The target is a KaiB domain-containing protein from Chromatiaceae.

Target sequence: MTVVSPRNLKLFVTGDAPRSKRARANLAEALERIGLDPDAVPEIDLSADPVQTLTFGIFATPALLRTSEAGDTEVLYGDLSERRALERFLALG

Starting antibody Fv, with its heavy chain (HC) and light chain (LC) each numbered sequentially: VH: QVELVQSGAEVKKPGESLKISCKGSGYDFTDGALGWVRQAPGKGLEWMGEIAPYDSVTEYSPSFQGQVTISADKSISTAYLQWSSLKASDTAMYYCARLENGGVPFAYWGQGTLVTVSS VL: DIALTQPASVSGSPGQSITISCTGTSSDPGVGFLFSWYQQHPGKAPKLMIYEVTKRASGVSNRFSGSKSGNTASLTISGLQAEDEADYYCSSATNFSDYNVFGGGTKLTVL

Modelled complex:
């Protein structure tokens, strides 16, 4: 199974808000299940750096951003608690 | 098919306690979050709060913090909204709704529970 | 301090297009809004129509479309039909807090 590289992912959060804490944990668990290092995914805290909202077009948190080789982006919003949706998002296909 | 079934209508007096329920089926109840939405007669929708049944973490709208208790029993796939002392201003329709992926759209709604609080 | 403001009412004739607006405001800088739209007929639970600004929920007619400009979302209903007469609510998640906000609702009358 081919999956995205962690360097093509970014996790956007608002500090330690409950949905953001769940998203961190859920993403880490999903990455570990497929043999990837969760610490390799950059995390952007919009409470600490709100200008990044405009830079990446992320208007709700938590959000998982995926960038393709061609520069196209996809976003999965929410706390990533629906495991099948997260697995599909992480799969190259 | 995802279904949210709420407990029946209630007629109560001020000062009485109440606990209403929302039972989910057709999905893994621990995936996502379940929210409560109030609609006073002739008024709009108000988000009250939510619970993530997986870890029982709750979040309340500032307007409802300390006014109600949201809880869940994941062993029976049921969420609850509870008052310790009802006021006449609590008269409203109360909906439960499932938030896909724990906080995005309210994709599935229960049928509503009408609570009437009057002397 | 987040609010969504909608007009109280709009009206249109069968076959016409109408647009309902929803403007997000906040006391904090940098707050973003991720808009959704709900339809509610009298005595019924709300129904999700549009999420993530532009995406139609399953089973929703392509006569319904969503867009935004800045912090103002628009729901456009084309080919207006009598059954479209309902209350319409915008809602938003934000990049500021974990709670959702609803607008005050817009009553659509089909004349």
């Amino acid at each position: 199974m081919t999956v995205v590289s962690p360097r093509n992912l970014k996790l956007f959060v608002t500090g330690d808000a409950p949905r953001s804490k769940r998203a961190r944990a859920n993403l880490a668990e999903a990455l570990e299940r497929i043999g990837l290092d969760p610490d390799a995914v950059p995390e952007i805290d919009l409470s600490a750096d709100p200008v990044q909202t405009l830079t990446f077009g992320i208007f709700a948190t938590p959000a998982l951003l995926r960038t393709s080789e061609a520069g196209d982006t996809e976003v999965l919003y929410g706390d990533l608690s629906e495991r099948r949706a997260l697995e599909r998002f992480l799969a190259l296909g | 098919q995802v279904e949210l079934v709420q407990s029946g209508a209630e007629v109560k007096k001020p000062g009485e306690s109440l606990k209403i329920s929302c039972k989910g089926s057709g999905y893994d109840f621990t995936d996502g979050a379940l929210g409560w939405v109030r609609q006073a007669p002739g008024k709009g929708l108000e988000w009250m709060g939510e619970i993530a049944p997986y870890d029982s973490v709750t979040e309340y709208s500032p307007s409802f913090q300390g006014q109600v208790t949201i809880s869940a029993d994941k062993s029976i796939s049921t969420a609850y909204l509870q008052w310790s002392s009802l006021k006449a201003s609590d008269t409203a329709m109360y909906y439960c709704a499932r938030l896909e992926n724990g906080g995005v759209p309210f994709a599935y709604w229960g049928q509503g529970t009408l609570v009437t609080v009057s002397s | 301090d987040i609010a969504l403001t909608q007009p109280a009412s709009v009206s249109g004739s069968p076959g016409q297009s109408i647009t309902i607006s929803c403007t997000g405001t906040s006391s904090d800088p940098g707050v973003g809004f991720l808009f959704s739209w709900y339809q509610q007929h009298p005595g019924k639970a709300p129904k999700l129509m549009i999420y993530e600004v532009t995406k139609r929920a399953s089973g929703v007619s392509n006569r319904f479309s969503g867009s935004k400009s800045g912090n103002t979302a628009s729901l456009t209903i084309s080919g207006l039909q009598a059954e479209d007469e309902a209350d319409y609510y915008c809602s938003s998640a934000t990049n500021f807090s974990d709670y959702n906000v609803f607008g005050g609702g817009t009553k659509l009358t089909v004349l």

All structures and binding effects described here are computed predictions, not measurements.

The first variant pairs HC G103D in CDR-H3 with LC N100E in CDR-L3, and it is expected to be a weaker binder than the start. LC E100 gains a salt bridge to the target's R19, but HC N101 and V104, near the new aspartate, lose their hold on the target's Y77. The starting sequence remains the working design.

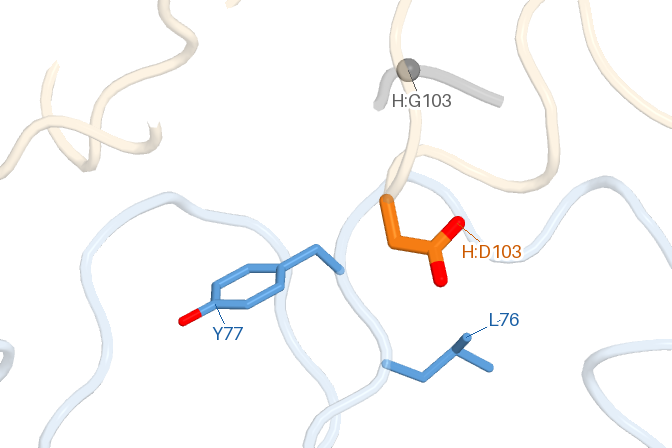
HC G103D beside target L76 and Y77, with the old residue gray, the new one orange and the target's residues blue. Dashes in these pictures mark polar contacts in a single prediction; the text counts only contacts that most of the models share.

Combining HC G103R with LC L34I in CDR-L1 is predicted to be very harmful. Originally, the glycine grazes the target's R19 and the leucine rests against its A60 and Y77. The variant cannot be placed reliably on the target, so its contacts offer no explanation.

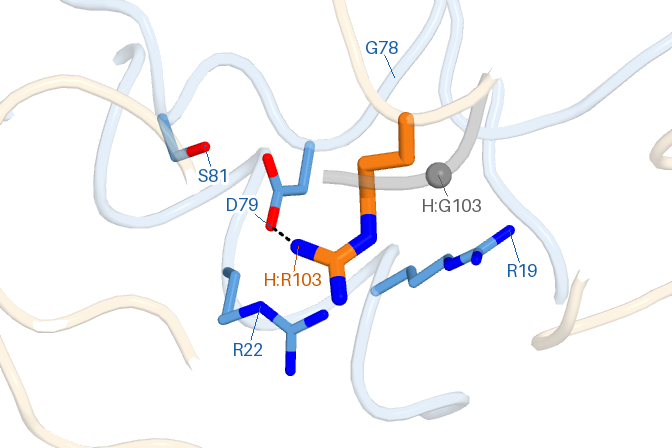
HC G103R with target R19, R22, G78, D79 and S81.

HC D55T in CDR-H2, with HC P105L and A107G in CDR-H3, is expected to give a much weaker binder. Only the aspartate reached the target, lightly at R22, and none of the replacements makes a lasting contact. HC N101 loses hydrogen bonds to the target's Y77 and D79, which suggests an indirect effect on loop shape.

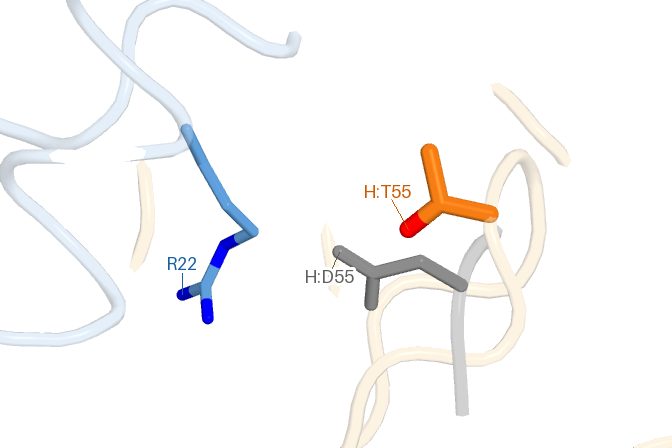
HC D55T and target R22.

Next come HC G102N and LC N95T, one in each CDR3, a pair predicted to be harmful. The threonine stays against the target's L46 but lacks the original hydrogen bond to its T53. HC N102 makes only light contacts, while neighboring HC N101 loses bonds to the target backbone at Y77 and S81.

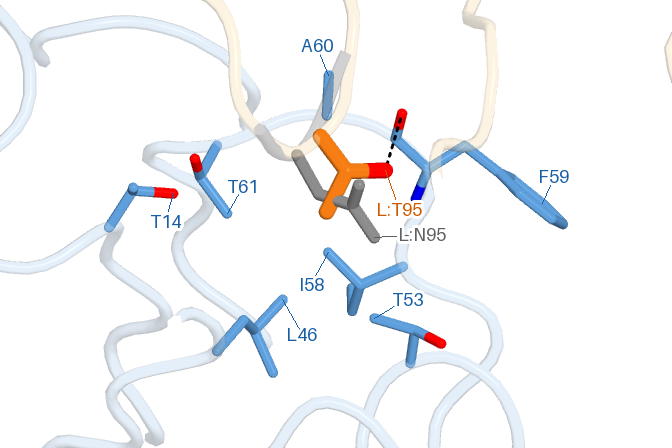
LC N95T among target T14, L46, T53, F59 and T61.

A variant carrying HC N101Q, plus LC G32M and F33R in CDR-L1, is expected to bind far more weakly. HC N101 hydrogen-bonds to the target backbone at Y77, D79, S81 and E82, whereas the longer glutamine keeps only E82 as a bonding partner. The methionine settles against the target's F59, which the arginine merely brushes, and this apparently does not compensate.

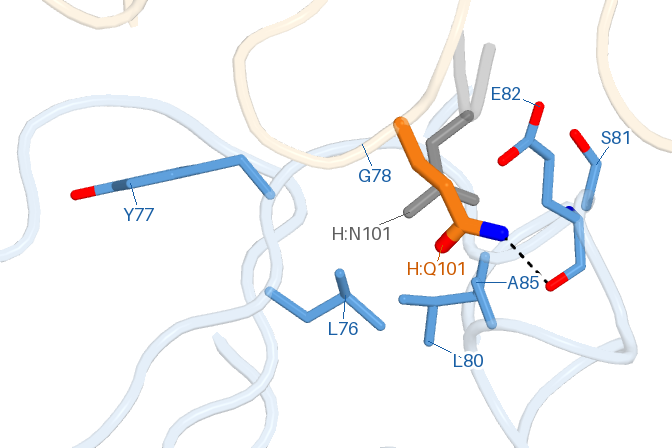
HC N101Q with target Y77, L80, S81 and E82.

HC G103E together with LC L34F is predicted to be severely harmful. No dependable complex emerges, so the cause is uncertain. Both residues grow, and crowding around the target's R19, A60 and Y77 is one possibility.

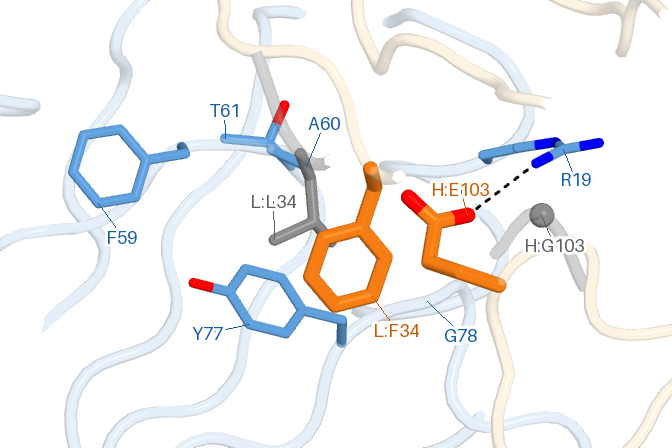
LC L34F and HC G103E near target R19, A60 and Y77.

HC A33T in CDR-H1, HC N101G and LC D98E in CDR-L3 are together predicted to be harmless, with no clear gain. Glycine gives up the asparagine's hydrogen bonds but pairs with the target backbone at L80. The glutamate, one carbon longer than aspartate, adds bonds to the target's S20, and the threonine just reaches its R22 and D79. Gains and losses may cancel, and the working design is unchanged.

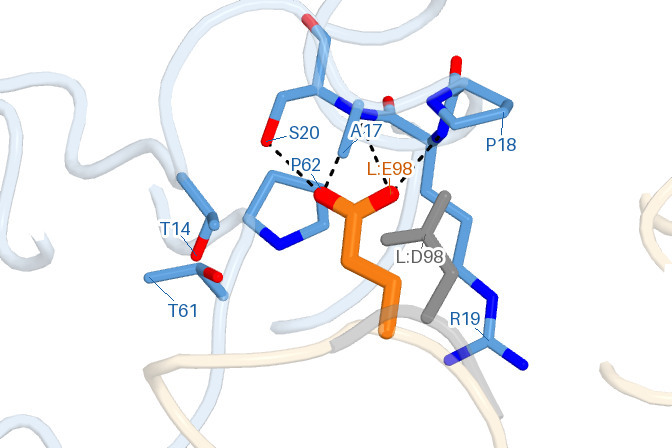
LC D98E with target A17, R19 and S20.

With LC L34N and LC Y99W, the antibody is expected to be a much weaker binder. Its position on the target is too uncertain to interpret. In principle, polar asparagine could be a poor replacement for leucine against the target's A60 and Y77, and tryptophan could crowd CDR-L3 near its R19.

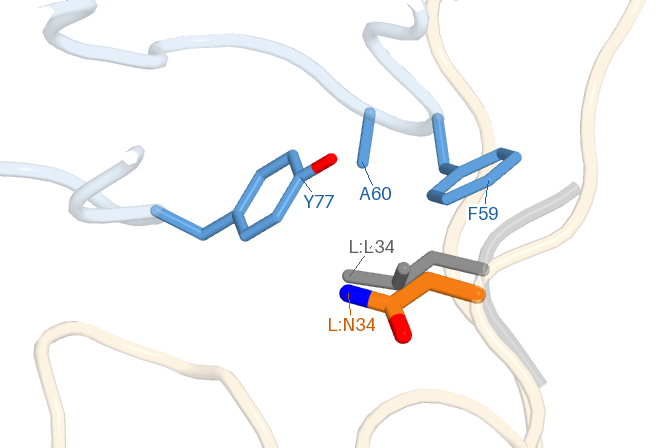
LC L34N beside target F59, A60 and Y77.

HC Y54K in CDR-H2, combined with HC N101G and LC D98E, is predicted to be helpful. The glutamate again bonds to the target's S20, LC N100 gains a bond to its R19, and the glycine makes only light contacts. HC position 54 shifts from the target's R83 toward its N26 and E29, where a positive charge should be more welcome. Comparison with the earlier neutral triple points to adding the lysine, omitting HC A33T, or both. All three substitutions enter the working design.

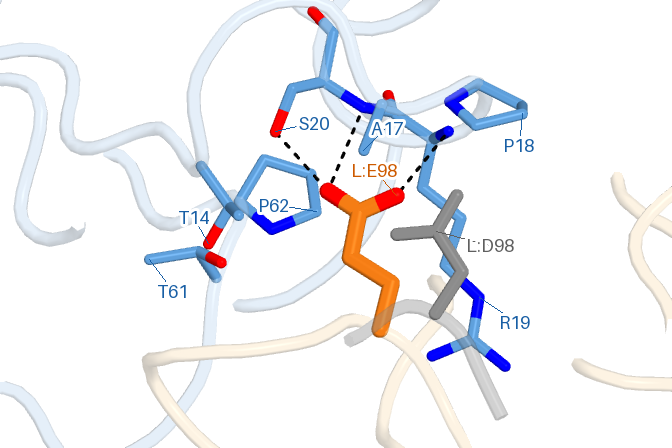
LC D98E among target A17, P18, R19 and S20.

On this background, HC G32N and A33Y in CDR-H1, with HC E59T in CDR-H2, are expected to weaken binding. The tyrosine hydrogen-bonds to the target's R22 and D79, but HC E50 loses its salt bridge to that arginine. The glycine's backbone bond to the target's S81 also disappears, and threonine scarcely reaches its P18, where the glutamate rested.

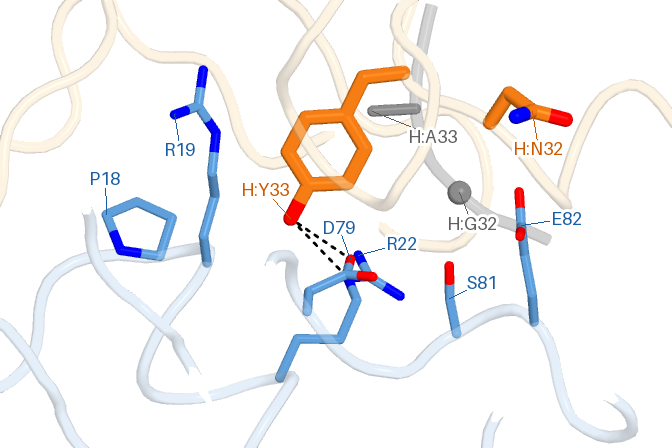
HC A33Y and G32N with target R19, R22, D79 and S81.

HC V57D in CDR-H2 and LC F33Y in CDR-L1 are expected to make a stronger binder. The aspartate trades valine's nonpolar contact with the target's P18 for a salt bridge to its R22. The tyrosine forms a backbone hydrogen bond with the target's F59, which phenylalanine only grazed, so any benefit there may reflect loop position more than the added hydroxyl. Their contributions cannot be separated, and both join the working design.

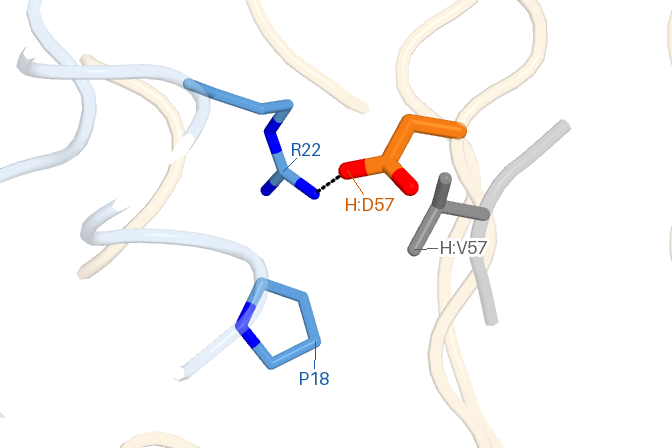
HC V57D beside target P18 and R22.

Introducing LC G32N along with the reversion LC E98D is predicted to be harmful. The asparagine gains contacts with the target's I58 and F59. The shorter aspartate still holds the target's R19 but loses the hydrogen bonds to its S20 and T61, which suggests that reach matters here even when charge is unchanged.

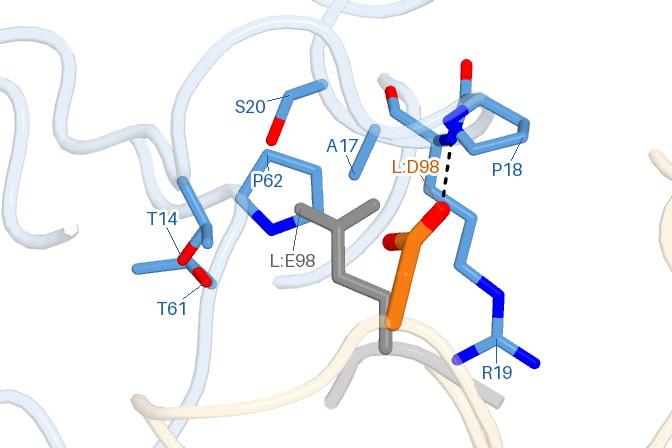
LC E98D with target R19, S20 and T61.

Two tryptophans, HC D57W and LC A93W in CDR-L3, yield what is expected to be a weaker binder. The first lies over the target's P18, R19 and R22, and the second meets its R19 and G78. However, the salt bridges from HC D57 and E50 to the target's R22 both vanish. Extra surface seems a poor exchange for charge pairing.

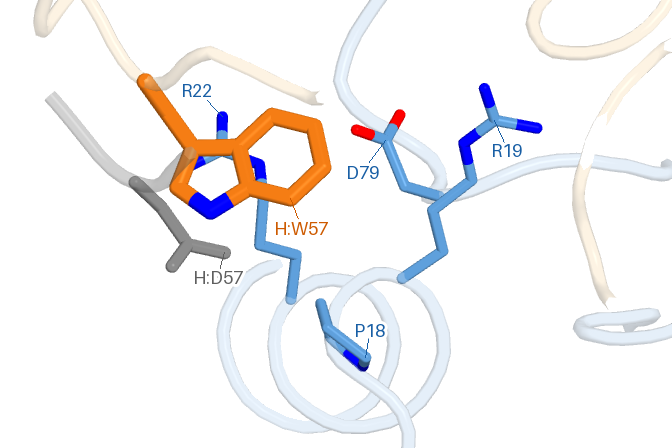
HC D57W near target P18, R19 and R22.

HC G101Q and G103W, with LC F96E in CDR-L3, are predicted to be harmful. Both new HC side chains find contacts around the target's G78, but the glycines' backbone bonds to its L80, E82 and R19 are lost. The glutamate also gives up most of phenylalanine's nonpolar contact with the target's P50.

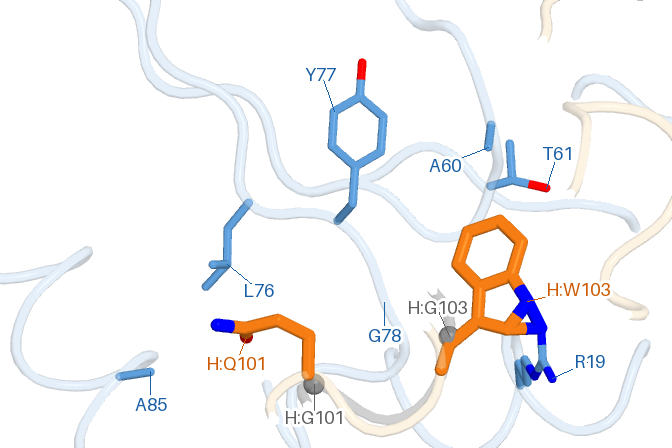
HC G101Q and G103W with target R19, A60, L76 and G78.

Weaker binding is expected when HC G102R is paired with LC G32Q. The arginine forms a salt bridge with the target's D79 but brings its positive charge close to the target's R22. The glutamine leans on the target's F59, while LC Y33 loses its backbone bond to that residue. Repulsion or the loss of glycine flexibility could be responsible.

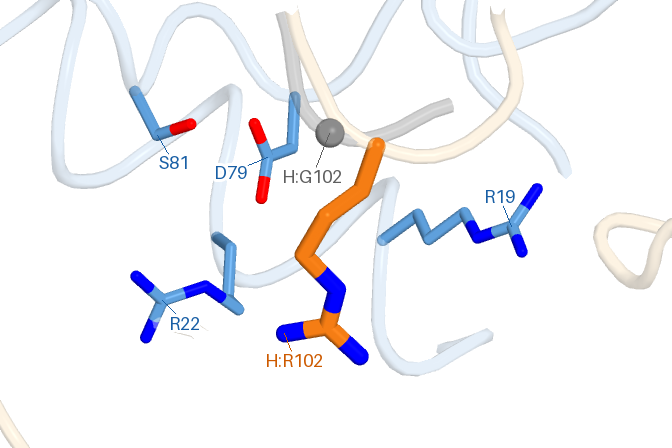
HC G102R among target R19, R22, D79 and S81.

HC G32A with LC E52R in CDR-L2 is predicted to be harmful. The arginine lies against the target's Y77, as the glutamate did, so contacts say little about this charge reversal. Alanine loses the glycine's backbone bond to the target's S81, perhaps because even a methyl group alters the loop.

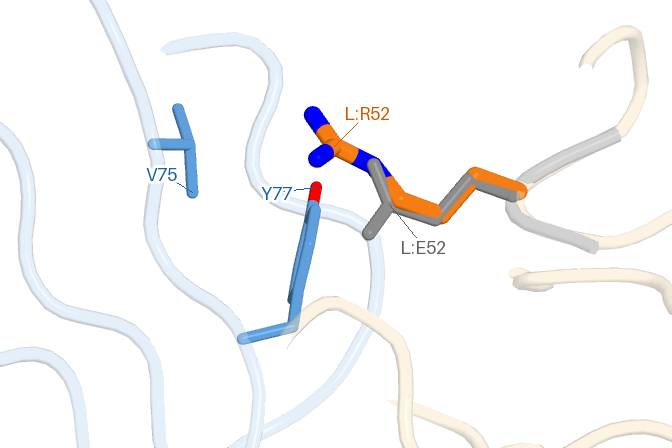
LC E52R beside target V75 and Y77.

Replacing two glutamates, through HC E50Y in CDR-H2 and HC E100H in CDR-H3, is expected to give a weaker binder. Histidine removes a negative charge near the target's E82, which might help. Tyrosine, though, replaces salt bridges to the target's R19 and R22 with hydrogen bonding and contact to R19 alone, plausibly the larger effect.

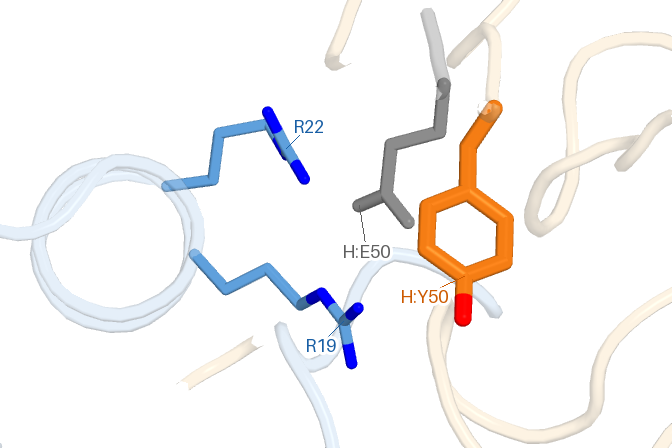
HC E50Y with target R19 and R22.

The best design overall is the working design carrying HC Y54K, V57D and N101G with LC F33Y and D98E. It is expected to be a stronger binder than the start, and its interface is modelled with confidence.

Final sequence: VH: QVELVQSGAEVKKPGESLKISCKGSGYDFTDGALGWVRQAPGKGLEWMGEIAPKDSDTEYSPSFQGQVTISADKSISTAYLQWSSLKASDTAMYYCARLEGGGVPFAYWGQGTLVTVSS VL: DIALTQPASVSGSPGQSITISCTGTSSDPGVGYLFSWYQQHPGKAPKLMIYEVTKRASGVSNRFSGSKSGNTASLTISGLQAEDEADYYCSSATNFSEYNVFGGGTKLTVL

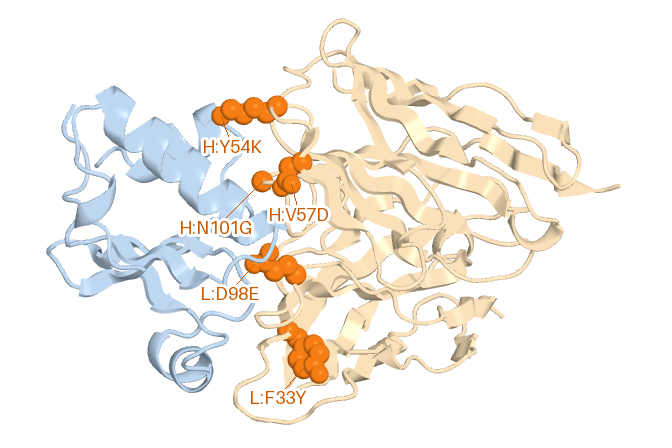
The final complex, with the target pale blue, the binder pale orange and side chains that differ from the start as orange spheres.

For this target, the predictions favor acidic side chains around its R19 and R22. HC E50 pairs with both, HC D57 adds a bridge to R22, and glutamate at LC 98 has the length to reach the target's S20 and T61. In the final model, lysine at HC 54 complements the target's N26 and E29. Nonpolar contact comes from LC L34 on the target's A60 and Y77 and from LC F96 on its P50, while LC N95 offers an amide to its T53.

The predictions also favor close backbone pairing, with glycines at HC 32 and 101 to 103, and with LC Y33 and T94 bonded to the target's F59 and T61. They argue against enlarging those glycines, replacing LC L34, or trading the arginine-facing acids for aromatics. Because every variant combines substitutions, these preferences at single positions remain inferences.